# Mutating a minibinder against a Clostridiaceae HPt domain

The target is an HPt (histidine phosphotransfer) domain-containing protein from Clostridiaceae, possibly just one domain of it.

Target sequence: METVSCRYDIEGLAKDMEVDLTTISTLYSEYFLEMKENIYKSETLCAKEDYASLERIIHNIKGTSISLNIKDIYYTSLSLDNQLKNNKCEQATCGINTINELFNEAEKDIKEFFHQNGIEL

Starting binder, 66 residues: SEEEEIRRLLAKSRRAMKEILELIEDVEENGDDEDSEEELEELEDRYDAEEYLYSVLIKIIRNRSR

Folding the sequences together gives this model.
């Protein structure tokens, strides 16, 4: 019976990339740093109603999340990016808050996965 | 080694980006309808993901060579 707690198929990604867990953990560490910065920037740009710049940040979050198989953040950011491209900006704050909540959960789950495999992020 | 794995990933990512650009070119040559636009958006998303991966790998290598 499987007891894996992580929502993301990190082992599958590492296998697809032909790297070990130590190598792929470095990619996730960079992702965490960049996401924290991008979420902060998104909040700032949204408060300034600078939706053109916000769209660029959300687009980046979308690309970075799918590259590491973080699908819940990818789909949320895809939806928000499409809204911003169509000048539907009234839900931008809600979308950013959802991404932030998902990121906090993802960081926790991914760090726990690596910890169970002897890698401390 | 980790450096060897990272360099291998760089080469794979560069090849993947070239392949995706060729697919984009093919769709642009052969399509001018709504299905072609959707396919282009998907290919562009794949390209962005590979470009990000490439940039992170470069950053890791540069940080270790300082």
């Amino acid at each position: 019976m499987e007891t894996v707690s992580c929502r993301y198929d990190i082992e599958g990604l590492a296998k697809d990339m032909e790297v070990d867990l130590t190598t792929i953990s470095t990619l996730y560490s960079e992702y965490f740093l960049e996401m924290k910065e991008n979420i902060y920037k998104s909040e700032t740009l949204c408060a300034k109603e600078d939706y053109a710049s916000l769209e660029r940040i959300i687009h980046n979050i979308k690309g970075t999340s799918i590259s590491l198989n973080i699908k819940d953040i990818y789909y949320t950011s895809l939806s928000l990016d499409n809204q911003l491209k169509n000048n539907k900006c009234e839900q931008a704050t809600c979308g950013i808050n959802t991404i932030n909540e998902l990121f906090n959960e993802a960081e926790k789950d991914i760090k726990e996965f690596f910890h169970q495999n002897g890698i401390e992020l | 080694s980790e450096e060897e794995e990272i360099r291998r990933l760089l080469a794979k990512s560069r090849r993947a980006m070239k392949e995706i650009l060729e697919l984009i070119e093919d769709v642009e040559e052969n399509g001018d309808d709504e299905d072609s636009e959707e396919e282009l958006e998907e290919l562009e998303d794949r390209y962005d993901a590979e470009e990000y991966l490439y940039s992170v790998l470069i950053k890791i290598i540069r940080n270790r060579s300082r």

The site on the target is mostly helical. It offers nonpolar side chains at Met17 and Leu27, an acidic loop from Glu18 to Asp20, a threonine cluster (Thr22, Thr23, Thr26), the carboxylates of Glu30 and Glu34, and a helical face from His59 to Leu68. The binder meets it with two helices.

All structures and binding effects here are computed, not measured. Each step starts from the running best, and only improvements are carried forward. Mutated residues belong to the binder, and the partners they contact belong to the target.

## Step 1: V56I

Val56, on the binder's second helix, rests against Glu30. In the model, V56I renders the binder stickier toward the target, and it is kept. Isoleucine retains Glu30 and reaches Leu27, so the extra carbon probably buries more nonpolar surface, outweighing some hydrogen bonds lost elsewhere.

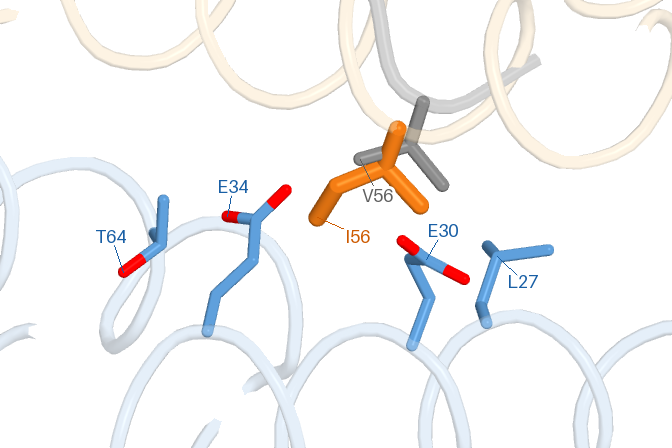
V56I, with the old side chain gray, the new one orange, and target Leu27, Glu30, Glu34 and Thr64 blue. These views use one predicted model apiece and draw its polar contacts as dashes; the text counts only contacts that most of the models share.

## Step 2: Y52F

Tyr52, a turn earlier, now lies across Asn60, Gly63 and Thr64. As I read the prediction, Y52F is a non-event for binding, so tyrosine stays. Phenylalanine covers the same residues plus His59, suggesting that the hydroxyl contributes little.

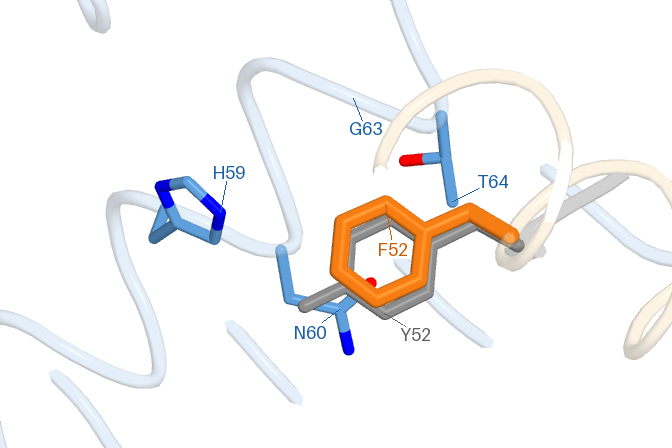
Y52F beside target His59, Asn60, Gly63 and Thr64.

## Step 3: E5H and K59V

Glu5, on the first helix, touches Val19 and hydrogen-bonds to Thr23, close to the like-charged Asp20. Lys59, on the second, leans on Glu30 and pairs with Glu34. The E5H/K59V variant is predicted to bind far worse and is dropped. No reliable pose emerges. Losing the salt bridge may hurt, but the two mutations cannot be separated.

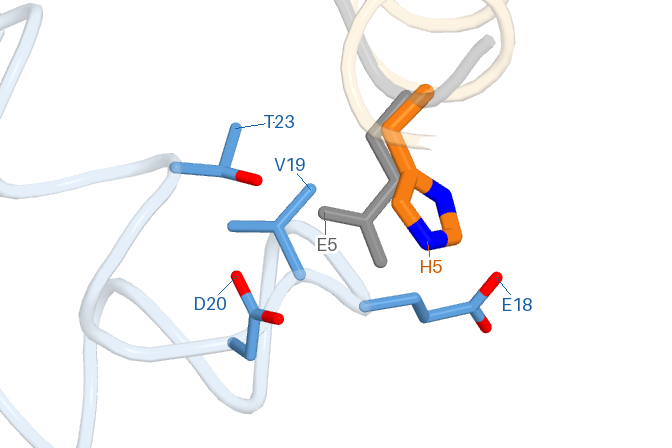
E5H beside target Glu18, Val19, Asp20 and Thr23.

## Step 4: E2K

Glu2, at the start of the first helix, touches Thr23. With E2K, the binder is expected to grip about the same, and the running best stands. Lysine extends to Thr26 without evident benefit, so the sign of the charge seems unimportant here.

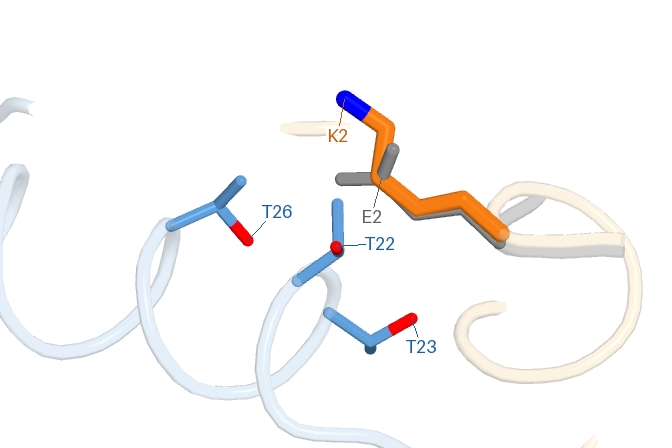
E2K beside target Thr22, Thr23 and Thr26.

## Step 5: E2M

The same Glu2, against Thr23, now becomes methionine. E2M gives a better predicted binder than the running best and is kept. Methionine spans Thr22, Thr23 and Thr26. A flexible, uncharged chain probably suits their methyl groups better than either glutamate or lysine does.

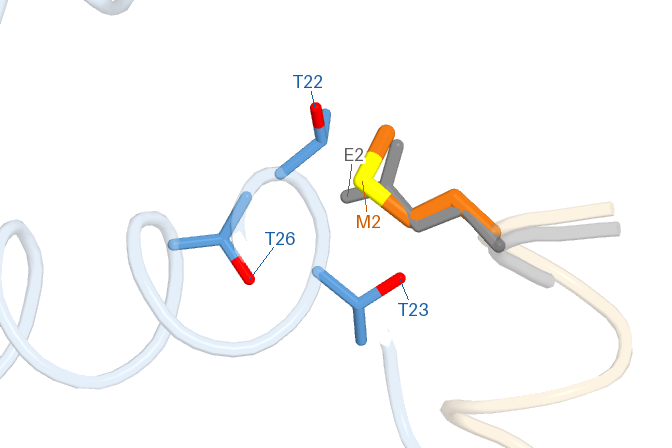
E2M beside target Thr22, Thr23 and Thr26.

## Step 6: I56R

Ile56 sits among Leu27, Glu30 and Thr64. I56R renders the modelled binder less sticky, so isoleucine stays. Arginine reaches Leu68, forms a salt bridge with Glu34, and hydrogen-bonds to Ser67 and the Thr64 backbone, while binder Ala49 loses its own bond to Ser67. The new contacts may not repay the cost of partly burying a bulky charged group.

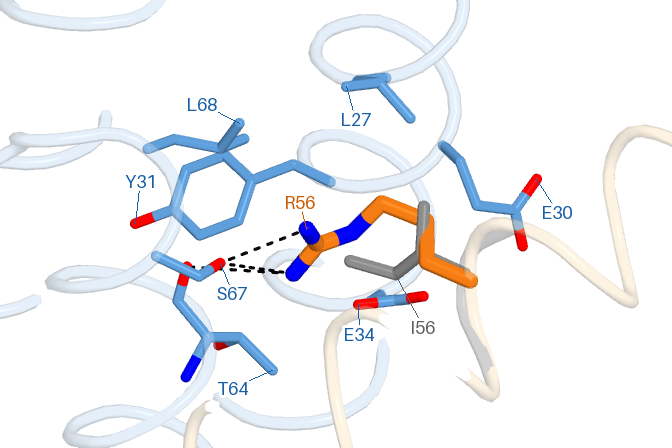
I56R among target Leu27, Glu30, Glu34, Thr64, Ser67 and Leu68.

## Step 7: E5Q and I60S

Glu5 still contacts Val19 and Thr23 near Asp20, while Ile60, on the binder's second helix, lies against Thr26 and Leu27. Together, E5Q and I60S are a computed gain for binding, and both are kept.

Gln5 preserves the old contacts and hydrogen-bonds to Asp20's side chain and backbone. Ser60 bonds to the Thr26 backbone, and binder Leu53 shifts from Met17 to Ser67. Turning charge repulsion into hydrogen bonding is an attractive explanation, though this step isolates neither mutation.

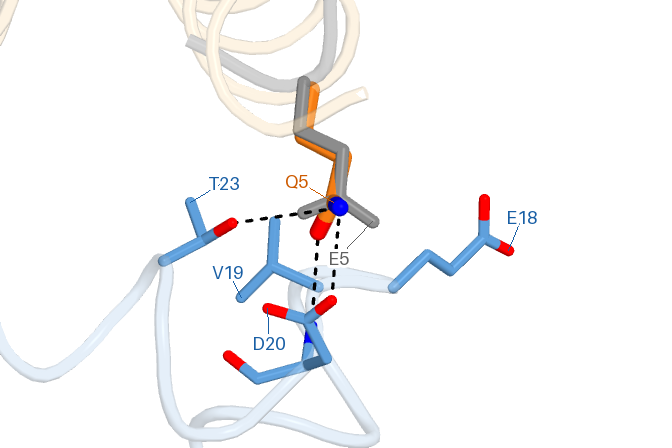
E5Q beside target Glu18, Val19, Asp20 and Thr23.

## Step 8: Q5K

Gln5 touches Val19 and hydrogen-bonds to Asp20 and Thr23. For the Q5K variant, the predicted interface binds worse, and glutamine stays. Lysine makes a salt bridge with Asp20 but gives up the other contacts, and binder Ser60 loses its bond to Thr26. An ion pair is apparently a poor trade for the amide's close fit.

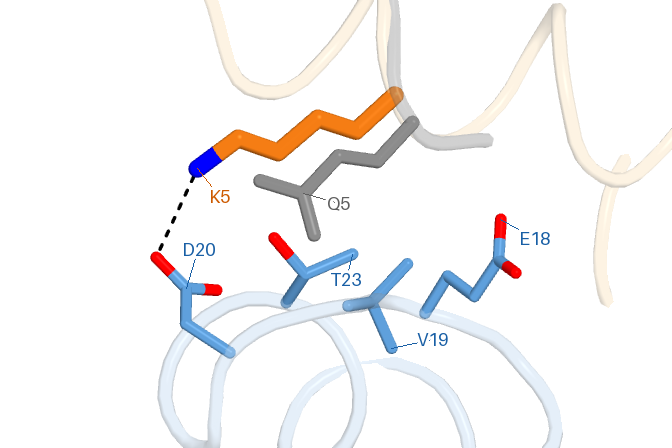
Q5K beside target Glu18, Val19, Asp20 and Thr23.

## Step 9: S60N

Ser60 hydrogen-bonds to the backbone of Thr26. With S60N, the binder is predicted to grip far worse, so serine stays. Asparagine bonds to the Thr26 side chain instead, and binder Ala49 loses contact with Gly63. The larger polar group may unseat the helix, though these small changes hardly explain so large a loss.

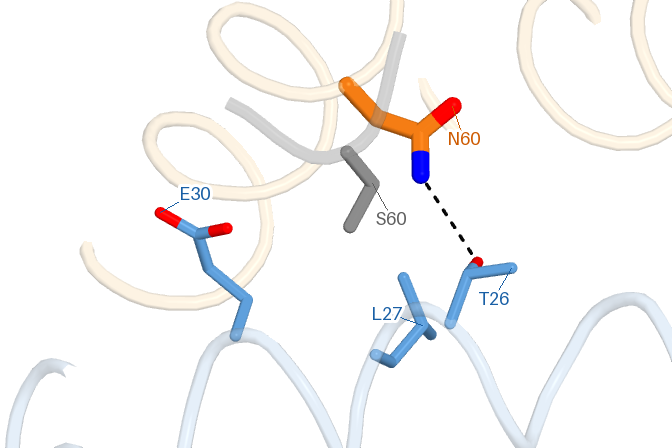
S60N beside target Thr26, Leu27 and Glu30.

## Step 10: R8Q

Arg8, on the first helix, hydrogen-bonds to the Glu18 backbone. R8Q is computed to be on par with the running best and is not kept. Glutamine makes no lasting contact, but binder Lys12 picks up a salt bridge with Glu18, which may compensate.

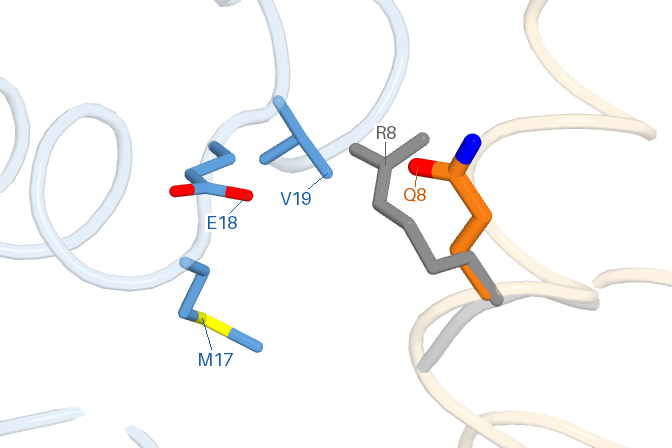
R8Q beside target Met17, Glu18 and Val19.

## Step 11: A49P

Ala49, within the second helix, nestles against Gly63, and its backbone hydrogen-bonds to Ser67. A49P leaves the modelled binder far less sticky and is discarded. The variant cannot be placed with confidence. Proline lacks the amide hydrogen a helix relies on, so it probably distorts this closely fitted stretch.

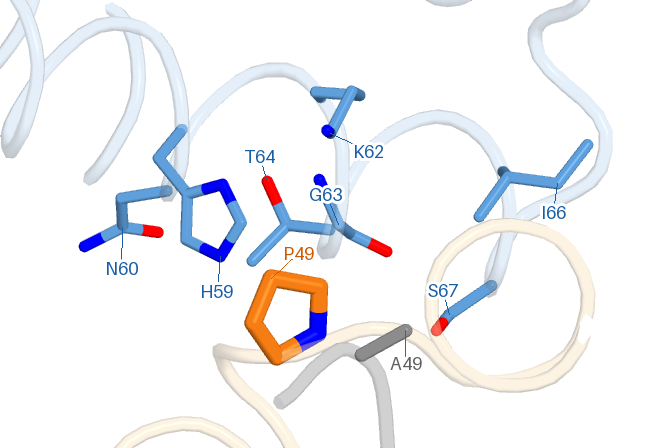
A49P laid onto the earlier design's pose, beside target Lys62, Gly63, Ile66 and Ser67.

## Step 12: Q5R

Gln5, which engages Val19, Asp20 and Thr23, becomes arginine. The way I read the model, Q5R is a large loss for binding, and glutamine stays. There is no dependable pose to inspect, but as with lysine, a long cation seems unable to replace the amide, despite the acidic loop nearby.

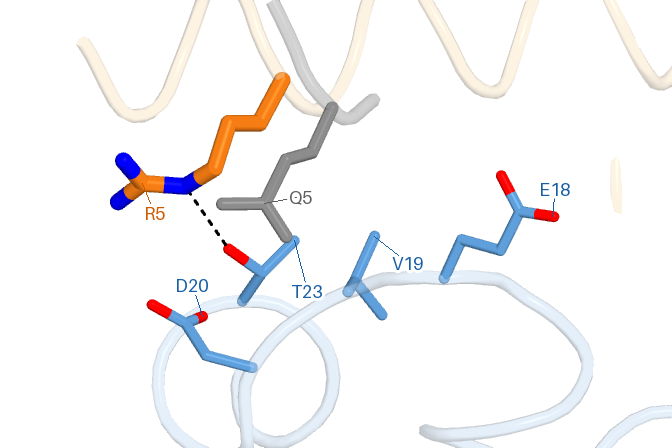
Q5R beside target Glu18, Val19, Asp20 and Thr23.

## Step 13: D45K

Asp45, on the second helix, forms a salt bridge with Lys62. The D45K variant is expected to bind far worse and is dropped. The new lysine finds no steady partner, and binder Asp48, Ala49 and Leu53 lose packing, although binder Tyr52 and Lys59 gain contacts. Replacing attraction with repulsion probably shifts the helix.

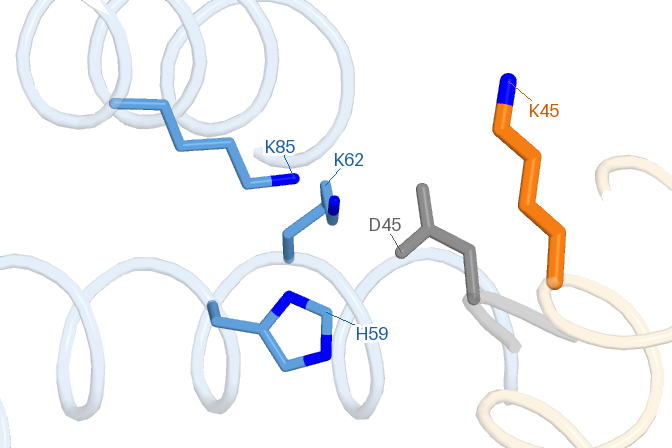
D45K beside target His59, Lys62 and Lys85.

## Step 14: D45Q and L57H

Asp45 pairs with Lys62, and Leu57, further along the binder's second helix, touches Leu27. With D45Q and L57H, the predicted grip is far worse, and neither is kept. The model settles on no convincing pose. The missing negative charge, a polar ring against Leu27, or both could be responsible.

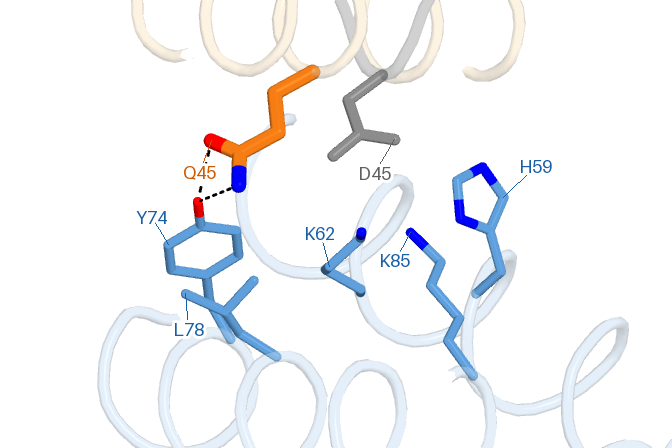
D45Q beside target His59, Lys62, Tyr74, Leu78 and Lys85.

## Step 15: L53F

Leu53, on the second helix, touches only Ser67. L53F is predicted to make a better binder than the running best and is kept. Phenylalanine retains Ser67 and reaches both Met17 and Leu27, probably filling a hydrophobic space that leucine cannot span.

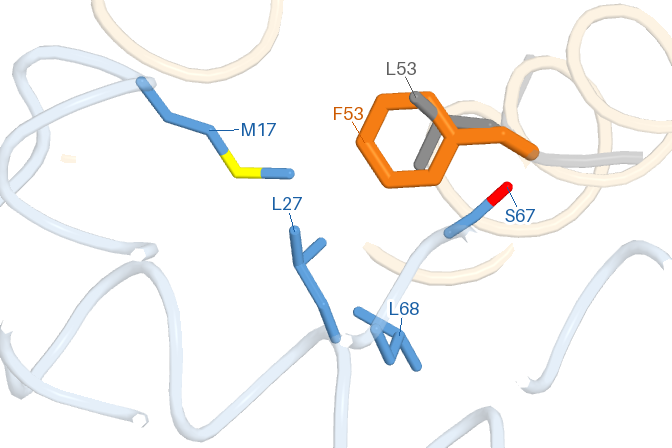
L53F among target Met17, Leu27, Ser67 and Leu68.

## Step 16: S60V

Ser60, bonded to the Thr26 backbone, becomes valine. S60V renders the binder no more or less sticky in the model, so serine stays. Valine rests against Thr26 and Leu27, so compact packing can apparently stand in for the hydrogen bond. Losing that bond is therefore unlikely to be the whole problem with asparagine.

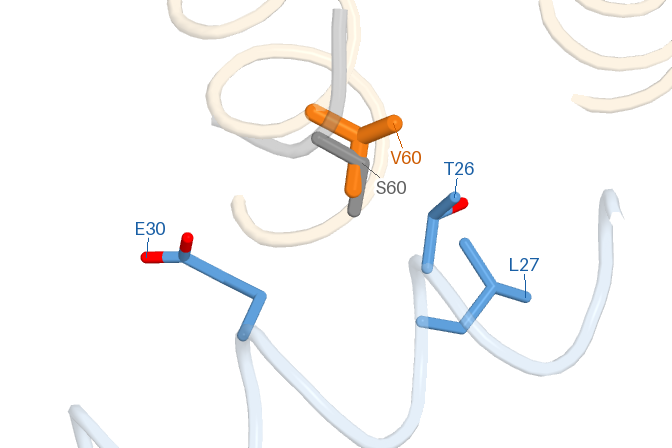
S60V beside target Thr26, Leu27 and Glu30.

## Step 17: R62A and N63K

Near the binder's C-terminus, Arg62 has no persistent target contact, and Asn63 hydrogen-bonds to Glu30. R62A with N63K is a predicted non-event for binding, and neither is kept. Ala62 also lacks a partner, while Lys63 lies against Glu30 and forms a salt bridge, perhaps exchanging one polar contact for another of similar worth.

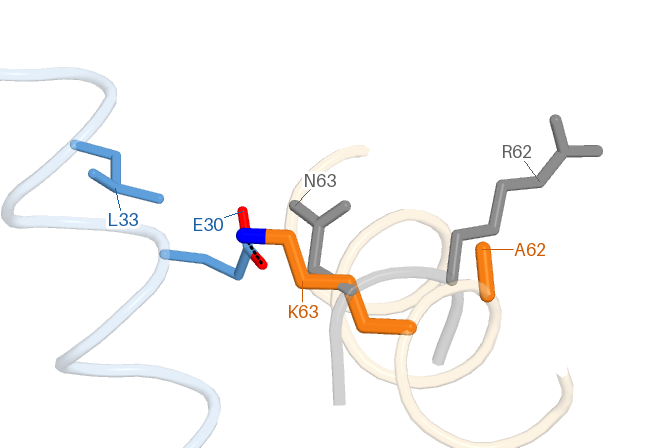
N63K and R62A beside target Glu30 and Leu33.

## Step 18: L23Q

Leu23, on the binder's first helix, makes no regular contact with the target. The L23Q variant is computed to bind about the same, and leucine stays. Glutamine is likewise out of reach, which probably explains the indifference.

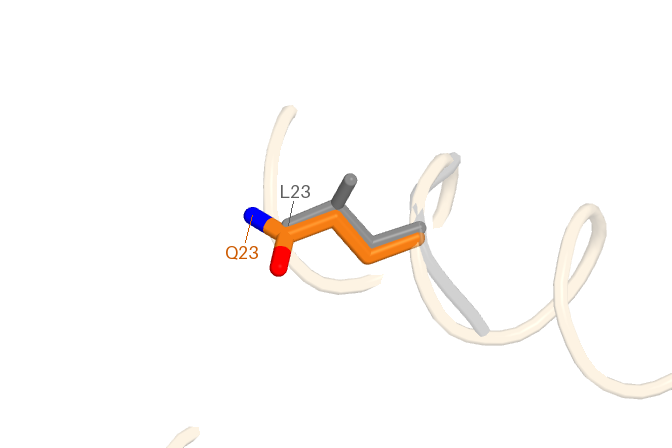
L23Q, with no target residue close enough to draw.

## Step 19: I56T

Ile56 contacts Leu27, Glu30 and Thr64. With I56T, the modelled binder grips worse, so isoleucine stays. Threonine holds only Leu27, and binder Ser60 loses its bond to Thr26. Taken with valine and arginine, this suggests that the position needs both reach and nonpolar character.

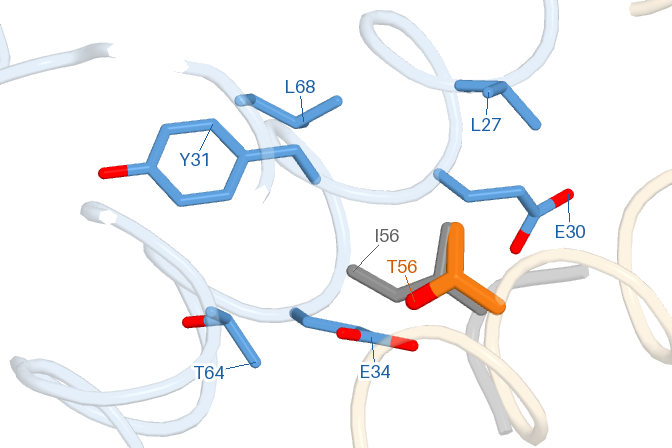
I56T among target Leu27, Glu30, Glu34 and Thr64.

## The final design

The overall best carries E2M, E5Q, L53F, V56I and I60S. It is predicted to bind far better than the start, with a confidently modelled interface.

Final sequence: SMEEQIRRLLAKSRRAMKEILELIEDVEENGDDEDSEEELEELEDRYDAEEYFYSILIKSIRNRSR

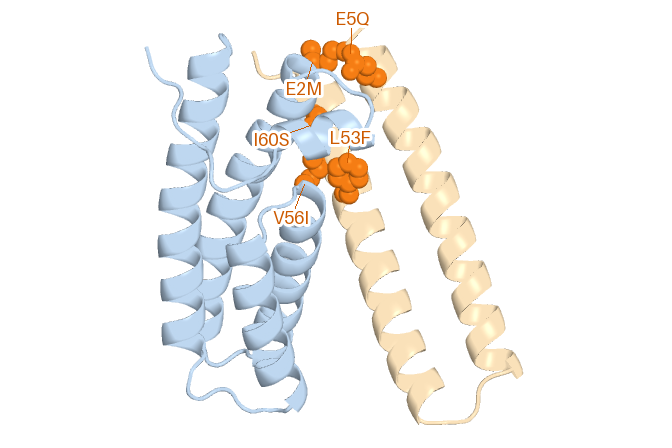
The final complex, with the target pale blue, the binder pale orange, and side chains that differ from the start as orange spheres.

## What this target wants from a binder

The predictions favor a nonpolar center on the binder's second helix, with Phe53 spanning target Met17 and Leu27, and Ile56 and Leu57 alongside. Binder position 56 does less well with the shorter or charged residues tried. Against the target's Gly63 face, either tyrosine or phenylalanine serves at binder position 52, next to the small, helix-friendly Ala49. An acid is favored at binder position 45, opposite target Lys62, and position 60 accepts serine or valine.

On the first helix, the predictions favor methionine at position 2, over the target's threonines, and neutral glutamine at 5, beside target Asp20 and Thr23. The mutations tried at binder positions 8, 23, 62 and 63 make little difference.

They argue against proline at binder position 49, asparagine at 60, and positive charge at 5, 45 or 56. A new salt bridge is no guarantee of better predicted binding here, particularly when it displaces well-fitted packing and hydrogen bonds.